How does a small protein grip a surface that is part grease, part charge and part exposed backbone? This site on a bacterial L,D-transpeptidase poses that problem, with aromatic and methionine side chains on its strands, basic residues on its helices and polar loops alongside.

The target sequence is: MAGGALCFAGEPLPKDQQIASALQAAPKELREGAGVLGWTAAGKVVELRKGSNELLCLADDPRDENFSVACYHKDLEPFMARGRELADQGHKGKERHEIRWKDVDEGRVKMVREPRMLYVMAGKGFDAEKGEVIESYLRWVVYVPYATSDSTGLPVASGNEPWLMYPGTAGAHIMISPPKAK

The starting minibinder, 74 residues long, is: MKFEDFKNKEDARLYLHKQIMEFSKSGKGDGLSGDPNNFSPAALEAFQLLDEFAQTDDEKEQKELYNKIMKIVQ

Folding the sequences together gives this model.
């Protein structure tokens, strides 16, 4: 009964569909120039497309039952890559966060202090005929490492307003929920 | 706790926020991509439902959303 909880659907999307879906997290005007990282069947991250602007997009991890794609400023990639590495080693949740933050504190992982954007799109999957993420929704994130409630004027609990998650840590970031279509 | 246990909407909202944060920190709410700020799709859905909970004044809708969120994060 080896890993019954790990029933992956298995195969990554074809390369063109990985690119098309990952780009949807980004604003339309930034998609053409964005680089794209994707996944092999073995769960390795590979470059699918070299970018010309500051954005780097990551396609959905096929090992995850749910669908999520992201585009972020390429300066965030060392931080994001370290998170993936820790997950591959079996670290999860709070432990993984704390290891990665310590790596930044001690200079093993580069993390710039200037604000850097992350666009996340989650959904139920990708509709290849329509070229759309199914039941998609967006979350906008601005990384502001080591920022605090006092330094930003942000609350530390979610609501309808932007709020600061993990204040005072290397992973401090502003959570922004785009308004829903009415 | 049940939705009916709260004195008002705001107390329920803060409780739900705490539950989603604990879920996000656990292995169940953590995404496989390895980015702690790229929450699992379940955690992102729970936050989106909490936004809807905050926006509605309809008590029946509040209860429905409360129960949906709790089902995700338990």
């Amino acid at each position: 009964m080896a890993g019954g909880a790990l029933c992956f659907a298995g195969e990554p999307l074809p390369k063109d569909q990985q690119i098309a879906s990952a780009l949807q997290a980004a604003p339309k005007e930034l998609r053409e120039g964005a680089g794209v990282l994707g996944w092999t069947a073995a769960g390795k991250v590979v470059e699918l497309r070299k970018g010309s602007n500051e954005l780097l997009c990551l396609a959905d991890d096929p090992r995850d039952e749910n669908f999520s794609v992201a585009c972020y400023h390429k300066d965030l990639e060392p931080f994001m890559a370290r998170g993936r590495e820790l997950a591959d080693q079996g670290h999860k949740g709070k432990e993984r966060h704390e290891i990665r933050w310590k790596d930044v504190d001690e200079g093993r992982v580069k993390m710039v202090r200037e604000p850097r954007m992350l666009y996340v799109m989650a959904g139920k999957g990708f509709d290849a005929e329509k070229g759309e993420v199914i039941e998609s929704y967006l979350r906008w994130v601005v990384y502001v490492p080591y920022a605090t409630s006092d330094s930003t004027g942000l609350p530390v609990a979610s609501g309808n307003e932007p709020w600061l998650m993990y204040p005072g840590t290397a992973g401090a970031h502003i959570m922004i929920s785009p308004p829903k279509a009415k | 706790m049940k939705f009916e246990d709260f004195k008002n909407k705001e107390d329920a909202r803060l409780y739900l926020h705490k539950q989603i944060m604990e879920f996000s920190k656990s292995g169940k709410g953590d995404g496989l991509s390895g980015d702690p700020n790229n929450f699992s799709p379940a955690a992102l859905e729970a936050f989106q439902l909490l936004d809807e909970f905050a926006q509605t004044d309809d008590e029946k809708e509040q209860k429905e959303l409360y129960n949906k969120i709790m089902k995700i994060v338990q």

All structures and binding outcomes here are computed, not measured. Each mutant makes one substitution in the baseline, meaning the best design so far, and is compared with it.

Does K25→D leave the binder holding the target better or worse than the starting design does?

Result: Far better, by prediction. In helix 1, both residues make a backbone-to-backbone hydrogen bond with target K94. Aspartate also packs against K94 and hydrogen bonds to target Y166, although a few contacts elsewhere drop away. The new bond probably helps, as may replacing a positive charge with a negative one beside a lysine. This mutant becomes the baseline.

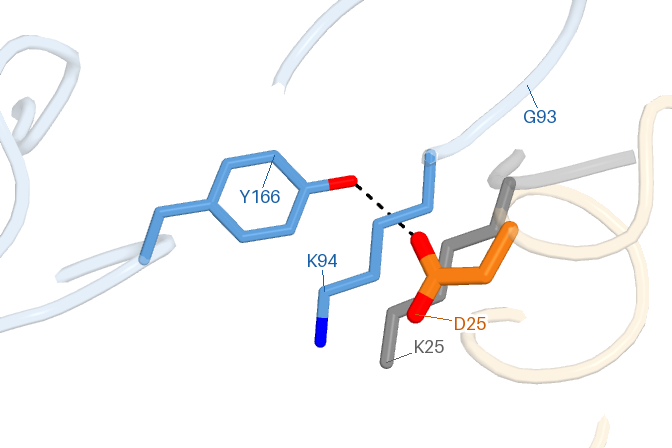
K25→D beside target G93, K94 and Y166, with the old side chain gray, the new one orange and target residues blue. Only one of the repeated predictions is pictured each time, with dashes for its possible hydrogen bonds; the text counts only contacts that most of the models share.

How does predicted affinity respond to A54→S?

Result: It holds steady. The helix 2 alanine rests against target G159 and N160. Serine keeps the G159 contact and meets N160 through a backbone hydrogen bond instead. Either small side chain seems to fit beside this loop, and the baseline keeps alanine.

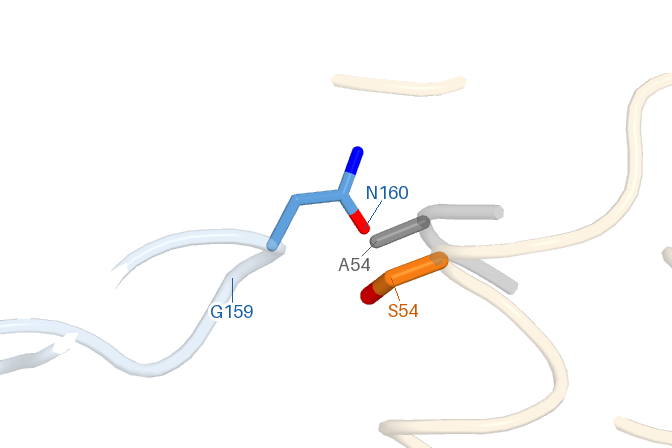
A54→S with target G159 and N160.

Should we expect M21→Y to leave binding intact, or change it?

Result: Change it, and much for the worse in the prediction. The helix 1 methionine lies against target M165 and Y166, whereas tyrosine contacts M165 and W163. Binder F47 also loses target W163, and binder F39 loses target M175. A rigid ring may disturb a cluster that flexible methionine fits, so M21 stays.

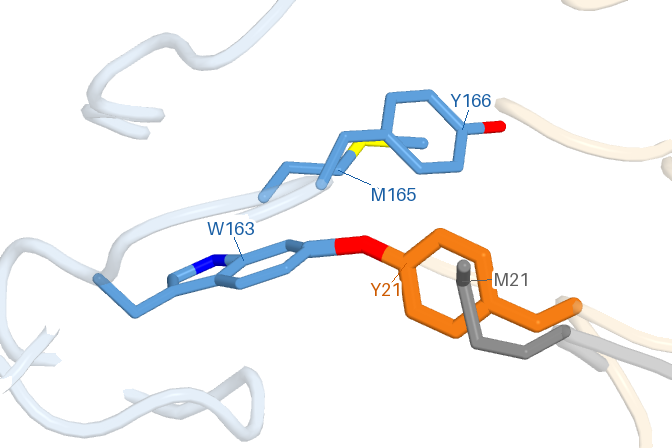
M21→Y with target W163, M165 and Y166.

Is binding better after D51→R, or not?

Result: Yes, it is predicted to be far better. In helix 2, aspartate hydrogen bonds to target Y137 and S177. Arginine instead lies against S177 and bonds to the backbone of target S177 and P178. Its long reach and hydrogen bond donors plausibly suit that loop's carbonyls. Binder S33 also gains a hydrogen bond to target D61. The baseline now carries both D25 and R51.

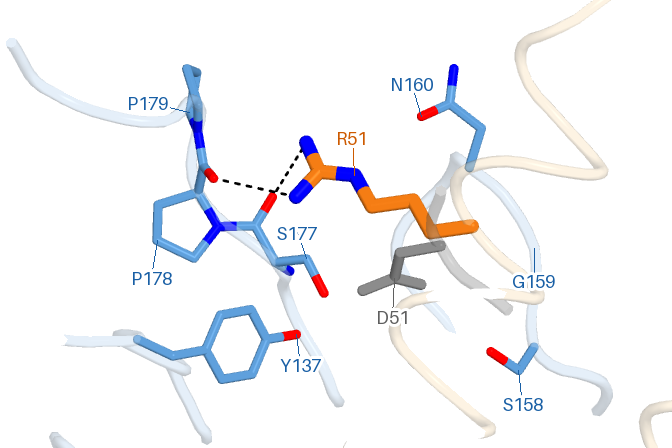
D51→R with target residues including Y137, N160, S177 and P178.

If F39→M went into the binder, would the complex be more or less stable?

Result: About equally stable, as modelled. This loop position leans on target M165 with either side chain, suggesting that the aromatic ring is dispensable. Binder N37 picks up a hydrogen bond to target R139 without evident benefit, and the baseline keeps F39.

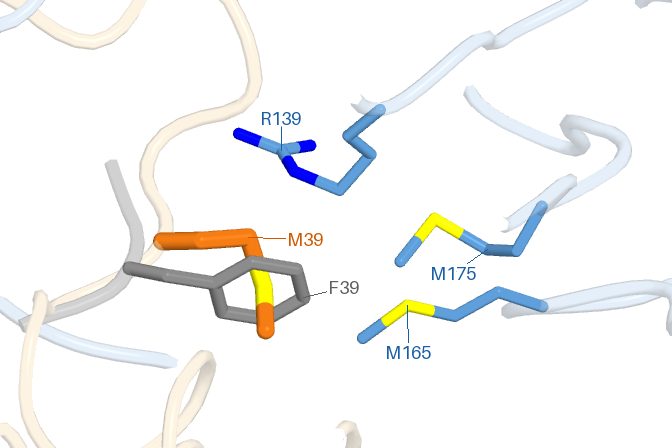
F39→M with target R139, M165 and M175.

Is H17→M a gain or a loss for binding?

Result: A large predicted loss. From helix 1, histidine nestles against target A157, S158 and W163 and hydrogen bonds to the S158 backbone. Methionine retains A157 and W163 but cannot supply that bond, and binder L50, R51 and A54 lose contacts too. Histidine may help position the binder along this target loop, and it stays.

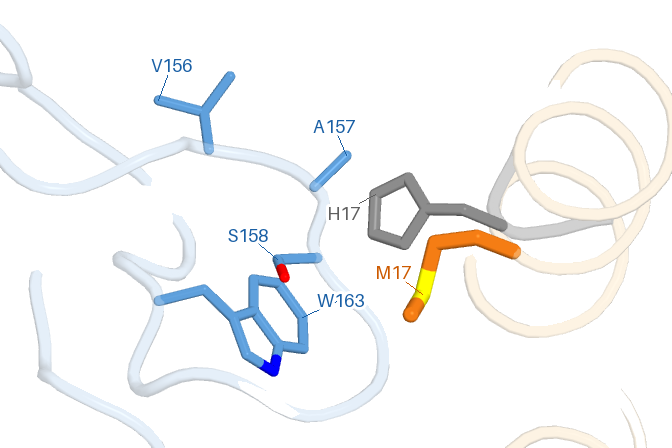
H17→M with target V156, A157, S158 and W163.

Does D25→S leave the binder with a firmer or looser grip on the target than the baseline has?

Result: A far looser grip, by prediction. Serine preserves the backbone bond and packing with target K94, but gives up the hydrogen bond to target Y166 and the negative charge. The original lysine lacks both features as well, so either or both could explain aspartate's advantage. D25 is retained.

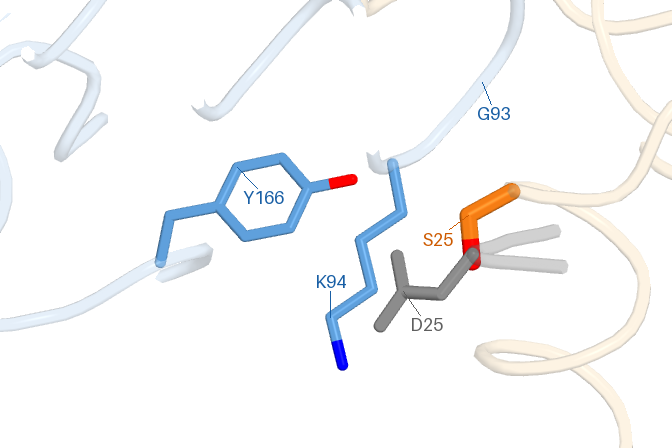
D25→S with target G93, K94 and Y166.

What happens to predicted affinity with Q55→T?

Result: It stays about level. The helix 2 glutamine touches target N160 and hydrogen bonds to it, while the shorter threonine only touches it. Binder R51 now bonds to N160, which may compensate. The baseline is unchanged.

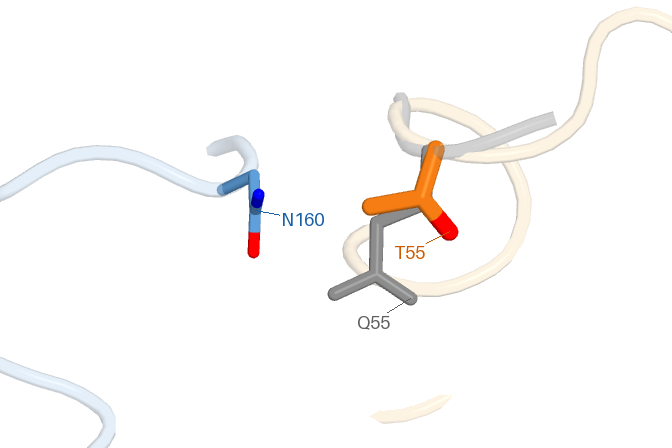
Q55→T with target N160.

Should we expect F39→L to alter binding, or leave it intact?

Result: Leave it intact, according to the prediction. Leucine takes over phenylalanine's contact with target M165. Together with the methionine mutant, this suggests that several sizeable hydrophobic shapes can serve in this part of the binder's loop. F39 remains.

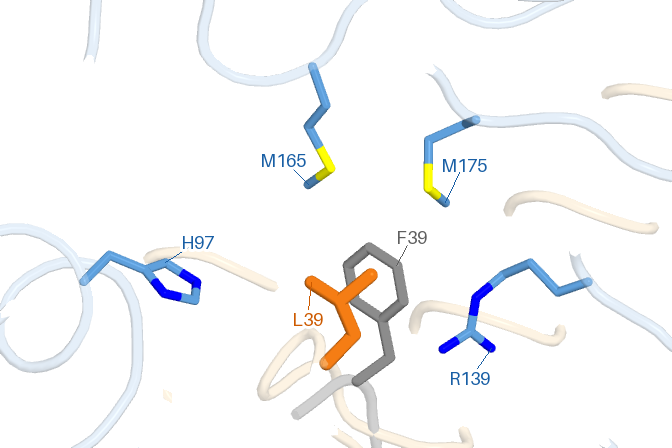
F39→L with target H97, R139, M165 and M175.

Is binding better after L50→R, or not?

Result: No, it is predicted to be far worse. Leucine in helix 2 sits against target S158, while arginine only grazes S158 and G159. Binder A54 also loses its packing on target N160. The likely cost is trading a compact, well-fitted side chain for a charge with no partner. The baseline keeps L50.

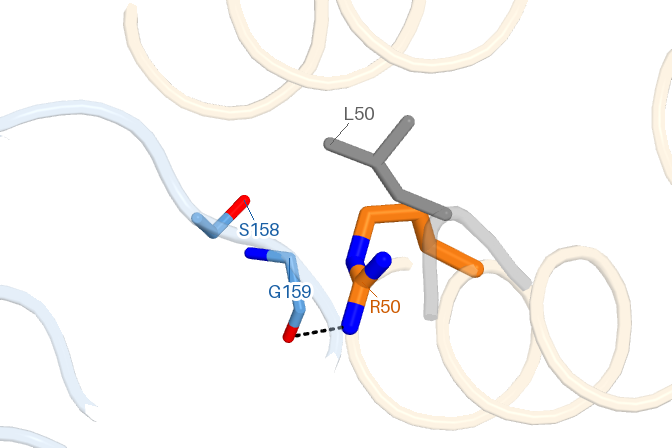
L50→R with target S158 and G159.

With H17→N in the binder, would the complex be more or less stable?

Result: Much less stable, as modelled. Asparagine keeps the hydrogen bond to the target's S158 backbone and the contact with A157, but no longer packs against S158 or W163. Methionine keeps W163 without the bond and also fares badly. Histidine apparently succeeds by combining ring packing with hydrogen bonding, and it stays.

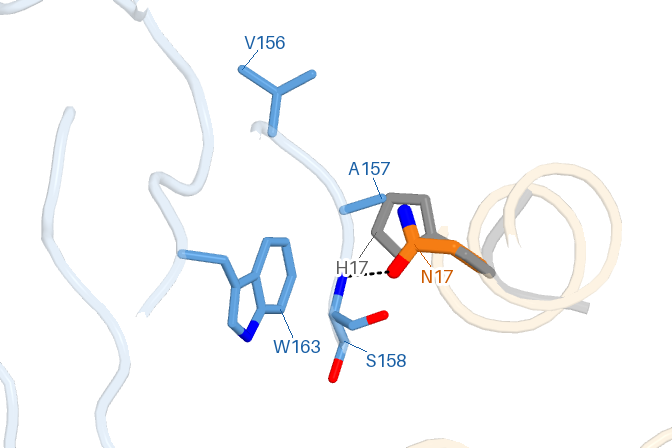
H17→N with target V156, A157, S158 and W163.

Would R13→G count as a gain or a loss for binding?

Result: A predicted loss. The helix 1 arginine hydrogen bonds to the backbone of target S158, whereas glycine makes no lasting target contact. The missing bond is a likely cause, and glycine may also loosen the helix. R13 is kept.

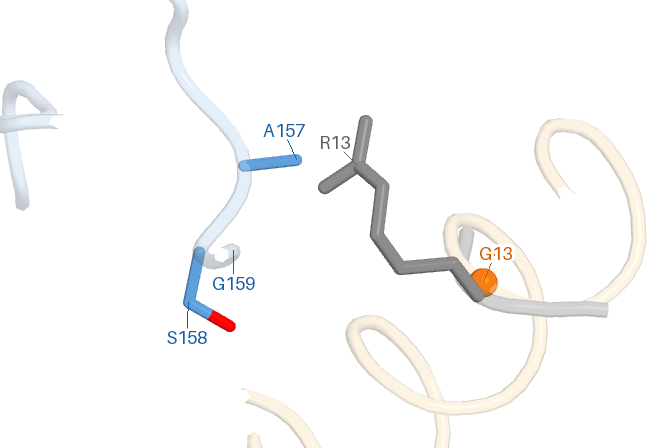
R13→G with target A157, S158 and G159.

Does Q48→R leave the binder holding the target better or worse than the baseline does?

Result: Worse, by prediction. Glutamine and arginine both reach from helix 2 to rest on target Y137, so the contacts do not explain the difference. The baseline keeps Q48.

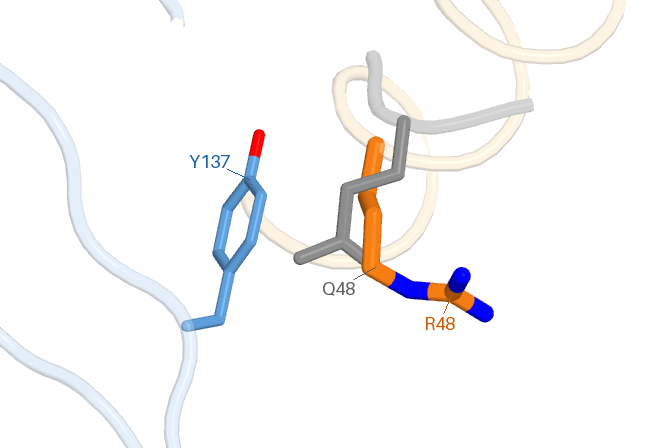
Q48→R with target Y137.

What does F47→I do to predicted affinity?

Result: Predicted affinity falls. The helix 2 phenylalanine presses against target S158 and W163, while isoleucine merely brushes target Y137. Binder M21 also shifts from target M165 and Y166 to W163. The shorter, branched side chain seems unable to fill the ring's place, and F47 stays.

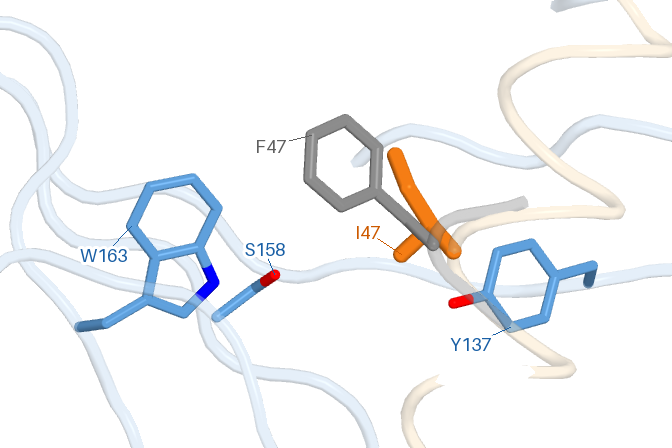
F47→I with target Y137, S158 and W163.

Should we expect S33→Y to preserve binding, or change it?

Result: Change it, with weaker binding predicted. This loop serine touches target D61 and hydrogen bonds to it. Tyrosine spreads across target D61, R63 and A87 and makes a backbone hydrogen bond to D64, but loses the bond to D61. A small, well-placed hydroxyl may matter more here than broader contact. S33 is retained.

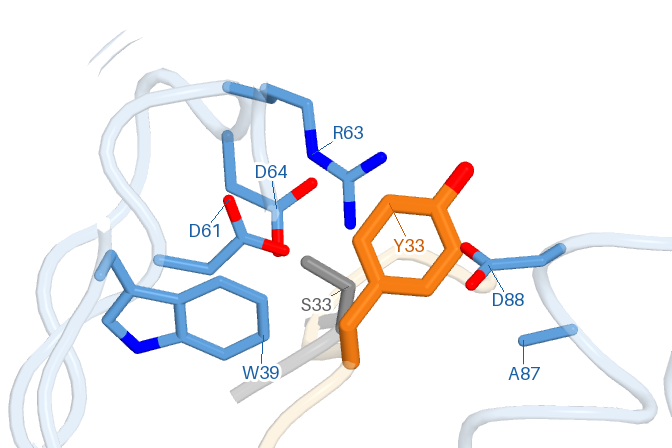
S33→Y with target residues including D61, R63, D64 and A87.

The best design overall combines K25→D and D51→R, and it is predicted to bind far better than the start, with a confidently modelled interface.

Its sequence is: MKFEDFKNKEDARLYLHKQIMEFSDSGKGDGLSGDPNNFSPAALEAFQLLREFAQTDDEKEQKELYNKIMKIVQ

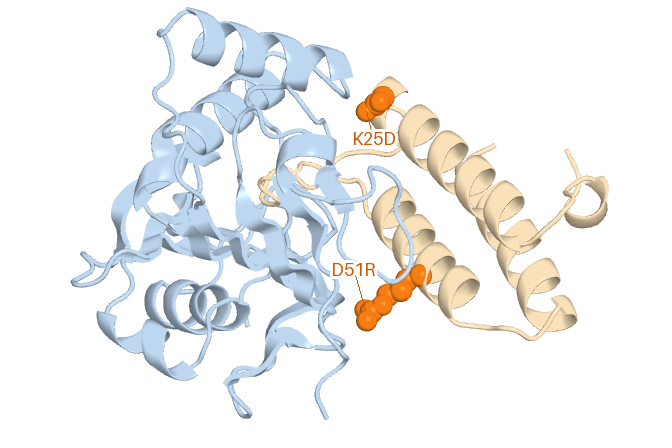
The final complex, with the target pale blue, the binder pale orange and the side chains from K25→D and D51→R as orange spheres.

What does this target want from a binder? The predictions favor an aspartate at binder position 25, beside target K94 and Y166, and an arginine at 51 that reaches the backbone of target S177 and P178. Around target S158, they favor hydrogen bonds from binder R13 and H17, supported by packing from the H17 ring, F47 and L50. On the hydrophobic patch of target W163, M165 and Y166, they prefer an aromatic ring at binder position 47 and a flexible methionine at 21. A small hydroxyl at binder position 33 suits target D61.

There is more freedom at binder position 39, where phenylalanine, methionine and leucine fare alike, at 54, which accepts alanine or serine, and at 55, which accepts glutamine or threonine. The predictions argue against tyrosine at 21 or 33, arginine at 48 or 50, glycine at 13, isoleucine at 47, lysine or serine at 25, and replacements for H17 that keep only part of its chemistry.